Interviewer: The target is the DNA-binding response regulator MtrA from Alphaproteobacteria: MHEDLKRILYLEDVEEIAEIGLMALEDMGAFLVKHCATGQEAIDAFTTFKPQLCLFDVMLPDISGLDVLKAIRAMPEGRNVPVVFMTAKAQSHEQELYRECGAIDVIVKPFNPLRLSDEVKALWAQHNESQNPTALSA

The starting nanobody, numbered sequentially, is: QLQLVESGGGLVQAGGSLRLSCTASGSTSAMGWFRQGPGKEREFVASIDWDDGSTYYADSVKGRFTISRDNAKNTLYLQMNSLKSEDTAVYYCAASTLISPGVYSIHWGKGTRVTVSS

Computed backbone of the complex, before any changes:
């Protein structure tokens, strides 16, 4: 059996967007979500919260989401945790840059709040397939 | 204020079929179904994007459930076939409406109960 996704670290600085994202992830998706409004808060919370997946806005008030990813990847606990960026810009060279920095995928904003939880579950399943291919043969 | 009215719930035997309806009082950008079974968390069932009609399904219902819409009536349907006891739940209609660029309001119906007897 594959591990179910439960703990999500959600990094979004815009309060109104964060409220919708939290509703979509917690109320609609039944995830346990730690919401952070700044990159530093996300870095500080990472080891205590122990997220299974990170959902990061790229543009933040203090540091970029890419800098947060780099900080997470420097931690032993964060080496293999999937990171998905949320961005208003989805041009192919930008998406390629995010993957080269270690993100598994990109969600283009504005996101569909009815779909967000299912999209995140799908990305988690795809990540597990790439890390544990024997789960796919079952 | 947007209102969502579900109907069509009831008691049905395993292997049977049931059709749920949800009528919205106004325009939406997307609508869908969620459910909450006894002692379980609420979970996604299916959704449809209102403009282009794209549909999405949870893995647990693929091949058995069909979501559809009637744009003229602002009505969402869920055709549920090959029902199993684990489909027993309160089914909630949900809708998103666009308030401003990048900001949505999420609306819920009161729910309709589906009980699948073995």
């Amino acid at each position: 059996m594959h591990e179910d996704l439960k703990r999500i670290l959600y990094l979004e600085d815009v309060e109104e967007i964060a409220e919708i994202g939290l509703m979509a992830l917690e109320d609609m998706g039944a995830f346990l979500v730690k919401h952070c409004a700044t990159g530093q808060e996300a870095i500080d919370a990472f080891t205590t919260f122990k997220p299974q997946l990170c959902l990061f806005d790229v543009m933040l008030p203090d540091i970029s989401g890419l800098d947060v990813l780099k900080a997470i990847r420097a931690m032993p606990e964060g080496r293999n945790v999937p990171v998905v960026f949320m961005t208003a810009k989805a041009q192919s060279h930008e998406q390629e840059l995010y993957r080269e920095c270690g993100a598994i995928d990109v969600i283009v904003k504005p996101f569909n709040p009815l779909r967000l939880s299912d999209e995140v579950k799908a990305l988690w399943a795809q990540h597990n397939e790439s890390q544990n291919p024997t789960a796919l043969s079952a | 204020q947007l209102q969502l009215v579900e109907s069509g719930g009831g008691l049905v035997q395993a292997g049977g079929s049931l059709r749920l309806s949800c009528t919205a009082s106004g325009s939406t950008s997307a609508m869908g179904w969620f459910r909450q079974g006894p002692g379980k968390e609420r979970e996604f069932v299916a959704s449809i994007d209102w403009d282009d009609g794209s549909t999405y399904y949870a893995d647990s219902v693929k091949g058995r459930f069909t979501i559809s819409r009637d744009n003229a009536k602002n009505t969402l349907y869920l055709q549920m076939n090959s029902l199993k006891s684990e489909d027993t739940a309160v089914y909630y209609c949900a809708a998103s409406t666009l308030i401003s660029p990048g900001v949505y309001s999420i609306h819920w119906g009161k729910g309709t109960r589906v009980t699948v007897s073995s």

Designer: Every structure and binding effect here is computed, with nothing measured experimentally.

Interviewer: What happens on changing the binder's aspartate 49 to serine, alanine 94 to isoleucine and tyrosine 104 to leucine?

Designer: The design is predicted to bind much more weakly, so the start remains the incumbent. Originally, Asp49 hydrogen-bonds to target Asn112 and Tyr104 rests on target Pro113. The variant has no reliable placement, leaving its contacts unknown.

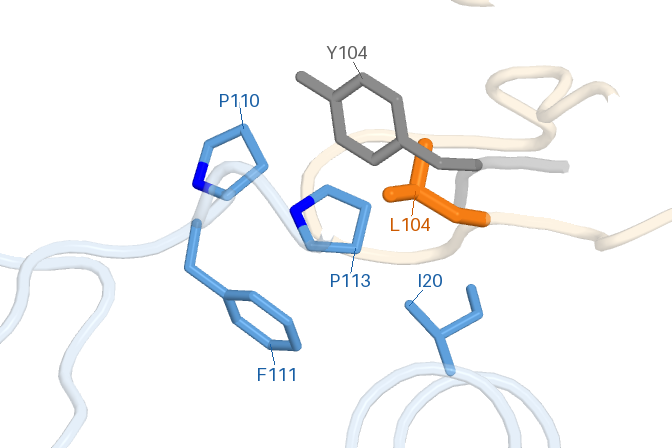
Tyrosine 104 to leucine, old side chain gray and new orange, with target Pro110, Phe111 and Pro113 in blue. These views use one predicted model apiece and draw its polar contacts as dashes; only those that persist from model to model count as bonds in the text.

Interviewer: What about tyrosine 56 to tryptophan, alanine 94 to methionine, alanine 95 to tyrosine and tyrosine 104 to valine?

Designer: Predicted binding is far weaker. Tyr56 originally lies against target Arg115, and both alanines graze target Leu114. Larger replacements might crowd this surface, but the new arrangement is uncertain.

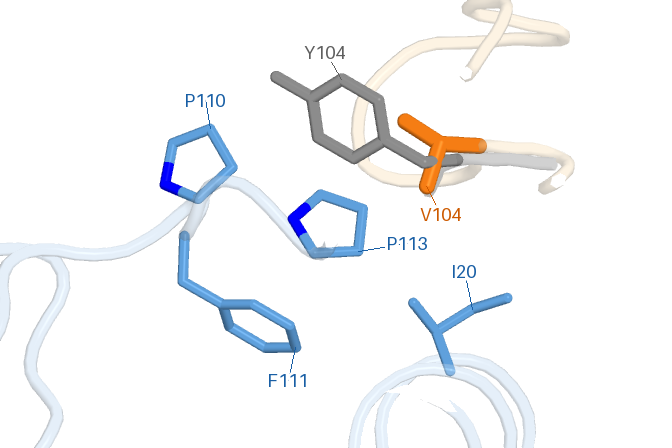
Tyrosine 104 to valine, overlaid on the earlier pose, with target Pro110 and Pro113.

Interviewer: And valine 103 to leucine alone?

Designer: It is predicted to bind about as tightly, so the incumbent stays. Valine has no consistent contact, whereas the longer leucine reaches Glu16 and Ile17 on a target helix, and binder Tyr104 gains target Pro110. The extra contacts bring no evident benefit.

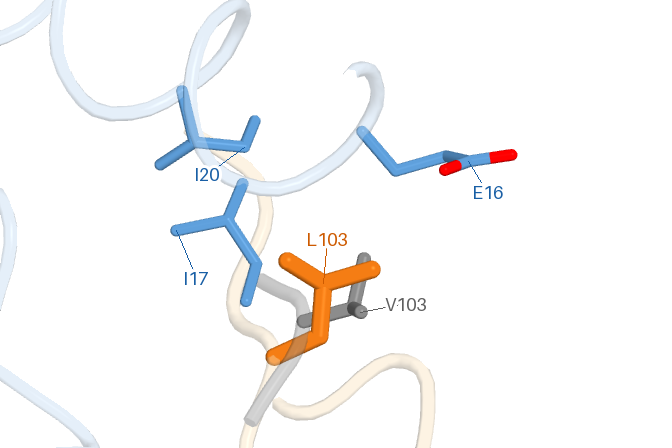
Valine 103 to leucine, with target Glu16, Ile17 and Ile20.

Interviewer: How about aspartate 49 to leucine, tyrosine 56 to isoleucine, serine 96 to valine and glycine 102 to aspartate?

Designer: This design is predicted to bind more weakly and is dropped. Leucine cannot reproduce Asp49's hydrogen bond, and aspartate puts a charge where glycine skims the target's nonpolar Ile17 and Pro110. Without a dependable pose, both explanations are tentative.

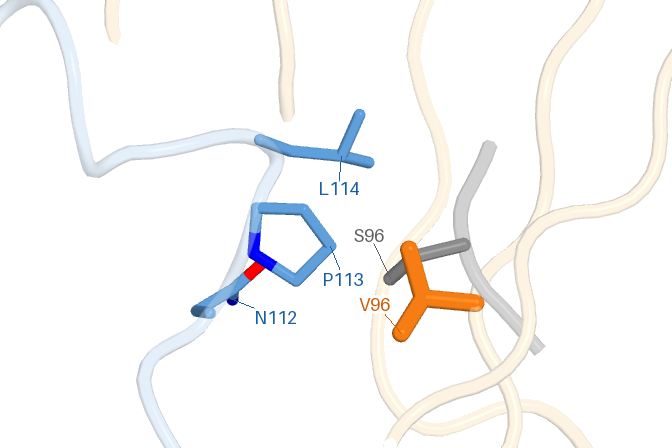
Serine 96 to valine, with target Asn112, Pro113 and Leu114.

Interviewer: What of tyrosine 56 to leucine, serine 96 to threonine and isoleucine 106 to threonine?

Designer: Much weaker binding is predicted. The incumbent's Ile106 sits against a hydrophobic patch of target Met23, Met28 and Pro113. The smaller, polar threonine may suit it poorly, although the variant's position is unresolved and its other substitutions could matter.

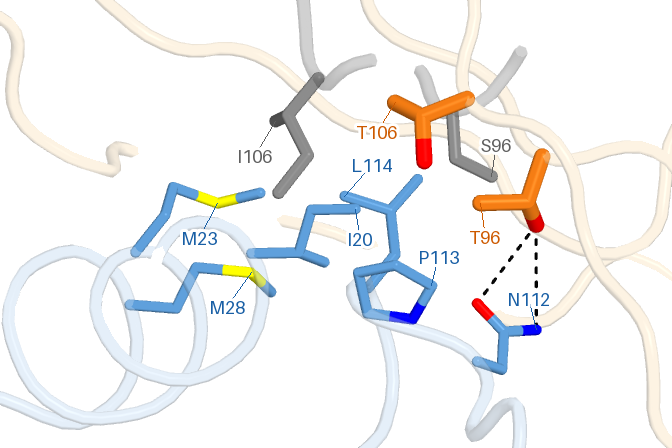
Serine 96 and isoleucine 106 to threonine, with target Met23, Met28 and Pro113.

Interviewer: Suppose isoleucine 106 to threonine comes with serine 96 to methionine and glycine 102 to alanine?

Designer: That combination is predicted to bind more weakly than the incumbent. Binder Ser96 and Ile106 both meet target Pro113, so changing them together may disturb the fit around its ring. No trustworthy pose confirms this.

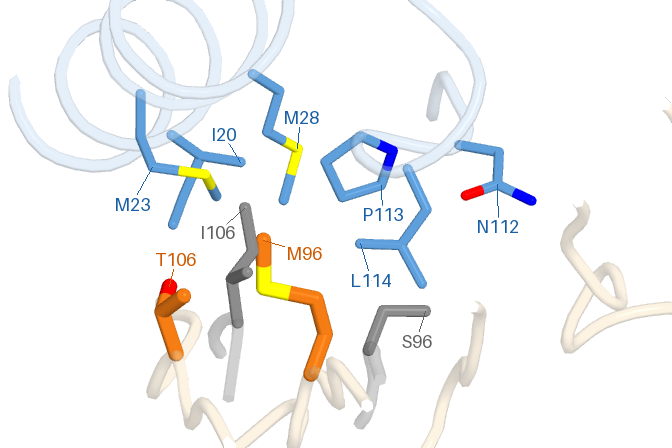
Isoleucine 106 to threonine and serine 96 to methionine, with target Met23, Met28 and Pro113.

Interviewer: And aspartate 49 to lysine, tyrosine 104 to valine and isoleucine 106 to tyrosine?

Designer: The prediction is far weaker binding. These reverse the charge of target Asn112's partner and reshape two side chains on target Pro113. Any could be responsible, since the new contacts cannot be established.

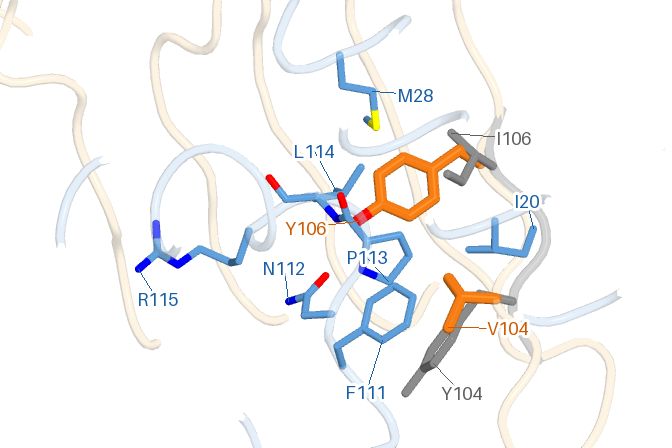
Isoleucine 106 to tyrosine and tyrosine 104 to valine, overlaid on the earlier pose, with target Met28 and Pro113.

Interviewer: What comes of serine 29 to tyrosine, valine 103 to tyrosine and isoleucine 106 to valine?

Designer: It is predicted to bind more weakly, leaving the start in place. Of the three original residues, only Ile106 contacts the target consistently. Its shortening or either added ring might matter, but the placement is too uncertain to tell.

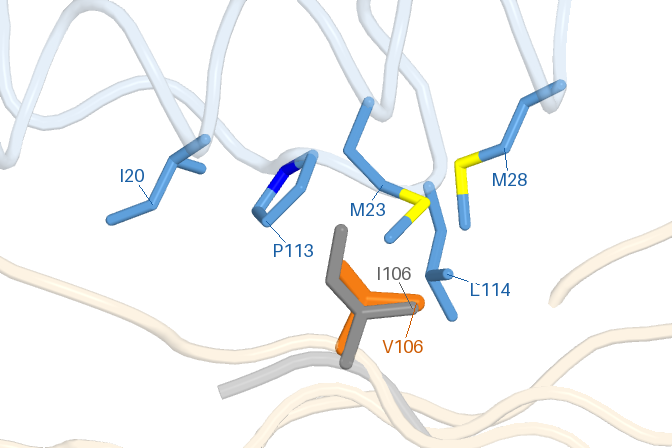
Isoleucine 106 to valine, with target Met23, Met28 and Pro113.

Interviewer: What does glycine 102 to leucine do?

Designer: This design is predicted to bind more tightly and becomes the incumbent. Glycine only brushes target Ile17, while leucine supplies a hydrophobic side chain against it. Binder Val103 also gains that isoleucine, and binder Leu98 and Tyr104 gain target Pro110, suggesting that the surrounding loop settles closer.

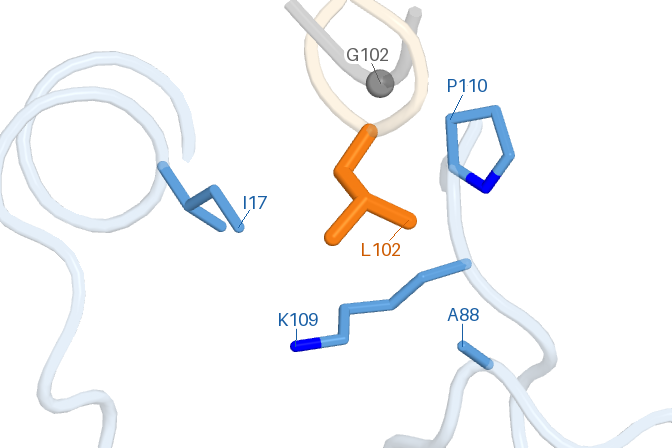
Glycine 102 to leucine, with target Ile17, Ala88, Lys109 and Pro110.

Interviewer: How about glycine 32 to alanine, serine 47 to asparagine, tyrosine 56 to histidine and alanine 94 to serine?

Designer: Predicted binding weakens, so none is kept. Asn47 hydrogen-bonds to the target's Arg115, Asp118 and Leu114 backbone, and His56 replaces tyrosine's packing on that arginine with a hydrogen bond. However, binder Glu41, Phe44 and Asp49 lose target Ala30, Asp118 and Asn112, respectively. The new bonds, competing with water, may not repay those losses.

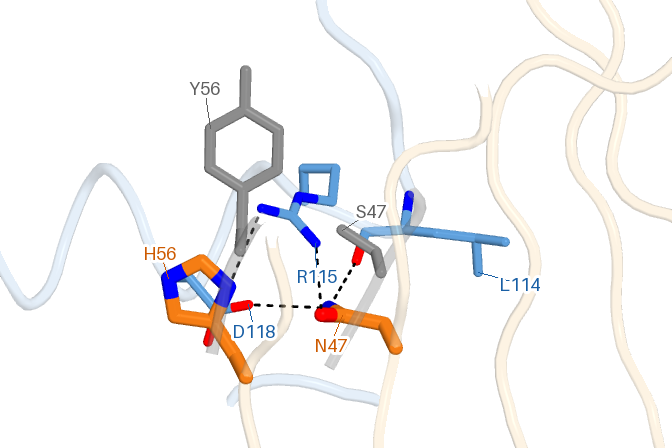
Serine 47 to asparagine and tyrosine 56 to histidine, with target Leu114, Arg115 and Asp118.

Interviewer: And the binder's alanine 30 to serine, tyrosine 104 to leucine and isoleucine 106 to valine?

Designer: Tighter binding is predicted, and all three carry forward. Ser30's hydroxyl bonds to target Asn112 as binder Asp49 lets go. Leu104 retains target Pro110 and Pro113, while Val106 trades target Ile20 and Met28 for Leu114. Binder Leu102 shifts from target Ile17 to Ala88. Leu104 and Val106 each appear in earlier, rejected designs, so their effects may depend on context.

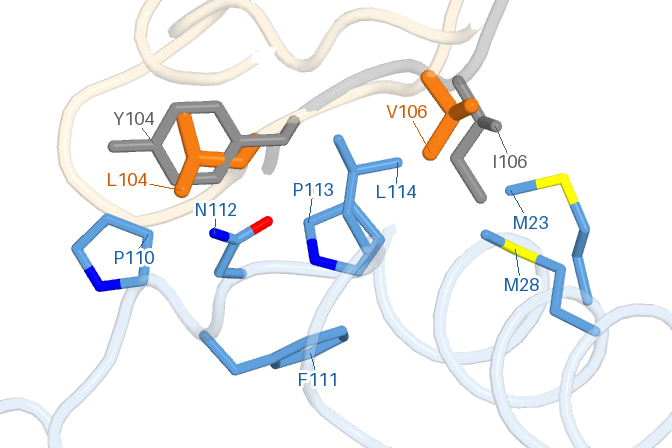
Tyrosine 104 to leucine and isoleucine 106 to valine, with target Met23, Pro110, Pro113 and Leu114.

Interviewer: What about serine 30 to leucine, serine 47 to methionine and aspartate 49 to threonine?

Designer: The design is predicted to bind much more weakly and is discarded. Leucine lacks the hydroxyl that bonds to target Asn112. That is a plausible cost, though the pose is unreliable and the substitution is not isolated.

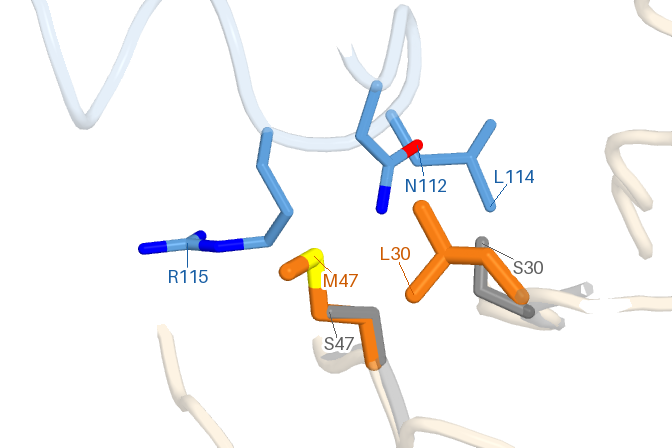
Serine 30 to leucine and serine 47 to methionine, overlaid on the earlier pose, with target Asn112, Leu114 and Arg115.

Interviewer: What of serine 96 to alanine, leucine 98 to arginine and valine 103 to leucine?

Designer: Together they are predicted to tighten binding, giving a new incumbent. Ala96 keeps target Pro113 and adds Leu114, while Leu103 extends from target Ile17 to Glu16 and Ile20. Arg98 merely skims target Pro110, where leucine sat snugly. Broader nonpolar contact may explain the gain, although Leu103 alone makes little difference in the starting design.

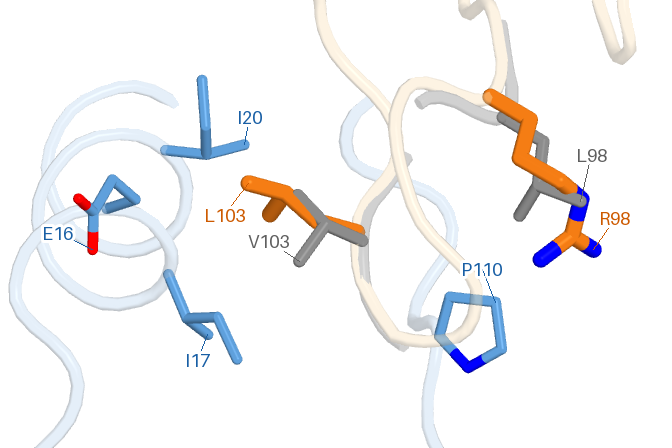
Valine 103 to leucine and leucine 98 to arginine, with target Glu16, Ile17, Ile20 and Pro110.

Interviewer: And methionine 31 to phenylalanine, alanine 95 to valine, alanine 96 to methionine and leucine 104 to isoleucine?

Designer: Binding is predicted to be far weaker, so the incumbent stands. Met96 and Ile104 keep their predecessors' partners, but binder Ser30 loses its bond to target Asn112, and binder Phe44 leaves target Asp118. Added bulk may shift the binding face.

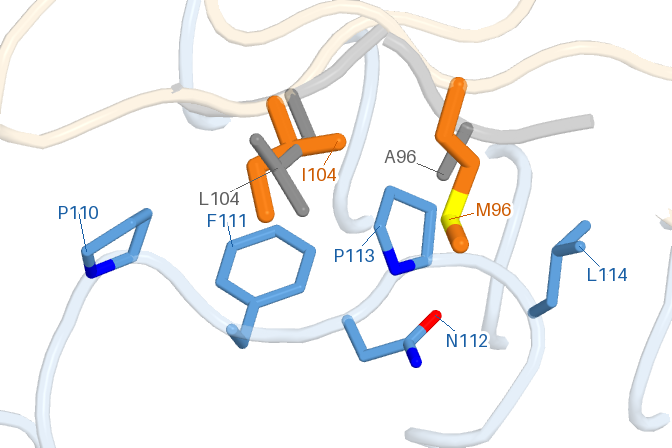
Leucine 104 to isoleucine and alanine 96 to methionine, with target Pro110, Asn112, Pro113 and Leu114.

Interviewer: How about tyrosine 56 to glutamate, alanine 96 to serine, leucine 102 to asparagine and leucine 104 to alanine?

Designer: This too is predicted to bind much more weakly and is dropped. Glu56 still meets target Arg115 but brings negative charge near target Asp118. Asn102 only grazes target Ala88, and Ala104 loses target Pro110. Repulsion and reduced packing probably outweigh new hydrogen bonds, including Ser96's to target Asn112.

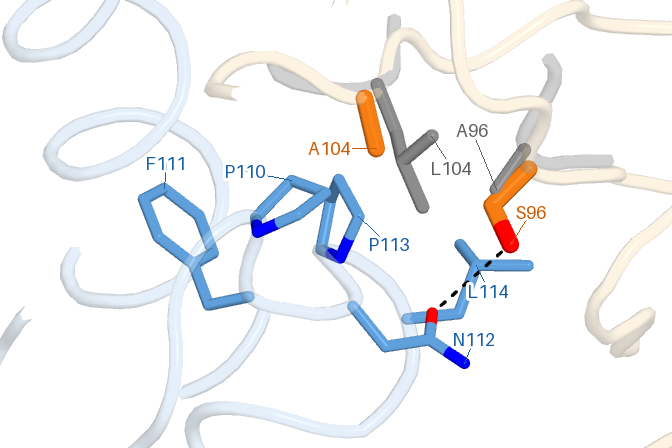
Leucine 104 to alanine and alanine 96 to serine, with target Pro110, Asn112, Pro113 and Leu114.

Interviewer: What happens with threonine 28 to valine, serine 29 to tyrosine, isoleucine 99 to valine and proline 101 to glutamate?

Designer: The design is predicted to bind more tightly and takes over. Neither valine contacts the target consistently, and Tyr29 just brushes target Asn112, which binder Leu104 regains. Glu101 lies near target Lys109, perhaps adding charge attraction, but these light contacts do not clearly explain the gain.

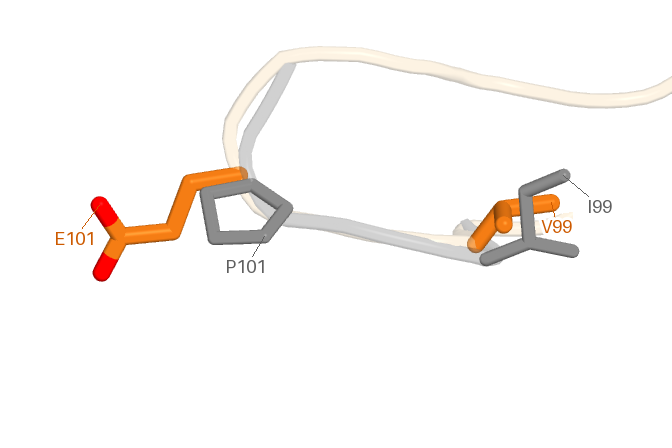
Proline 101 to glutamate and isoleucine 99 to valine, with no target residue close enough to draw.

Interviewer: Which design is best overall?

Designer: That one, predicted to bind far more tightly than the start, with a confidently modelled interface: QLQLVESGGGLVQAGGSLRLSCTASGSVYSMGWFRQGPGKEREFVASIDWDDGSTYYADSVKGRFTISRDNAKNTLYLQMNSLKSEDTAVYYCAAATRVSELLLSVHWGKGTRVTVSS

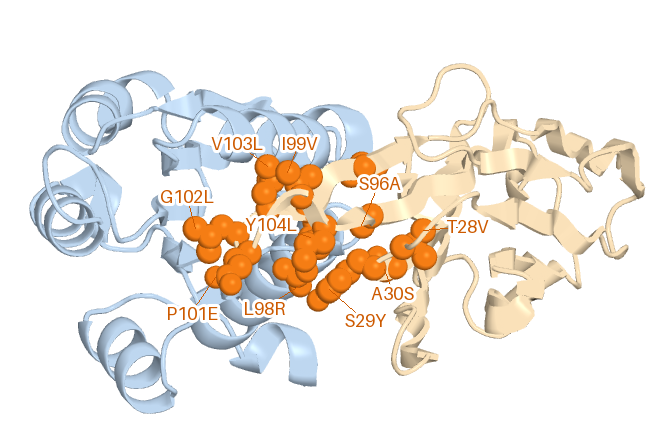
The final complex, target pale blue and binder pale orange, with side chains that differ from the start as orange spheres.

Interviewer: What does this target want from a binder?

Designer: The predictions favor nonpolar side chains around the target's Pro110 to Leu114 loop and neighboring helices. Binder Ala96, Leu104 and Val106 cover target Pro113, binder Leu102 meets target Ala88, and binder Leu103 lies along target Ile17 and Ile20. The binder's aromatic Phe34 and Trp108 rest on target Met28, and its Phe44 and Tyr56 meet target Asp118 and Arg115. A small polar group, binder Ser30, suits target Asn112.

They disfavor combinations that add bulk at binder positions 94 to 96, place negative charge at 56, remove Ser30's hydroxyl, or make 102 or 106 polar. Those warnings come from grouped substitutions, so individual blame is uncertain. They also disfavor buying extra hydrogen bonds at the expense of existing packing.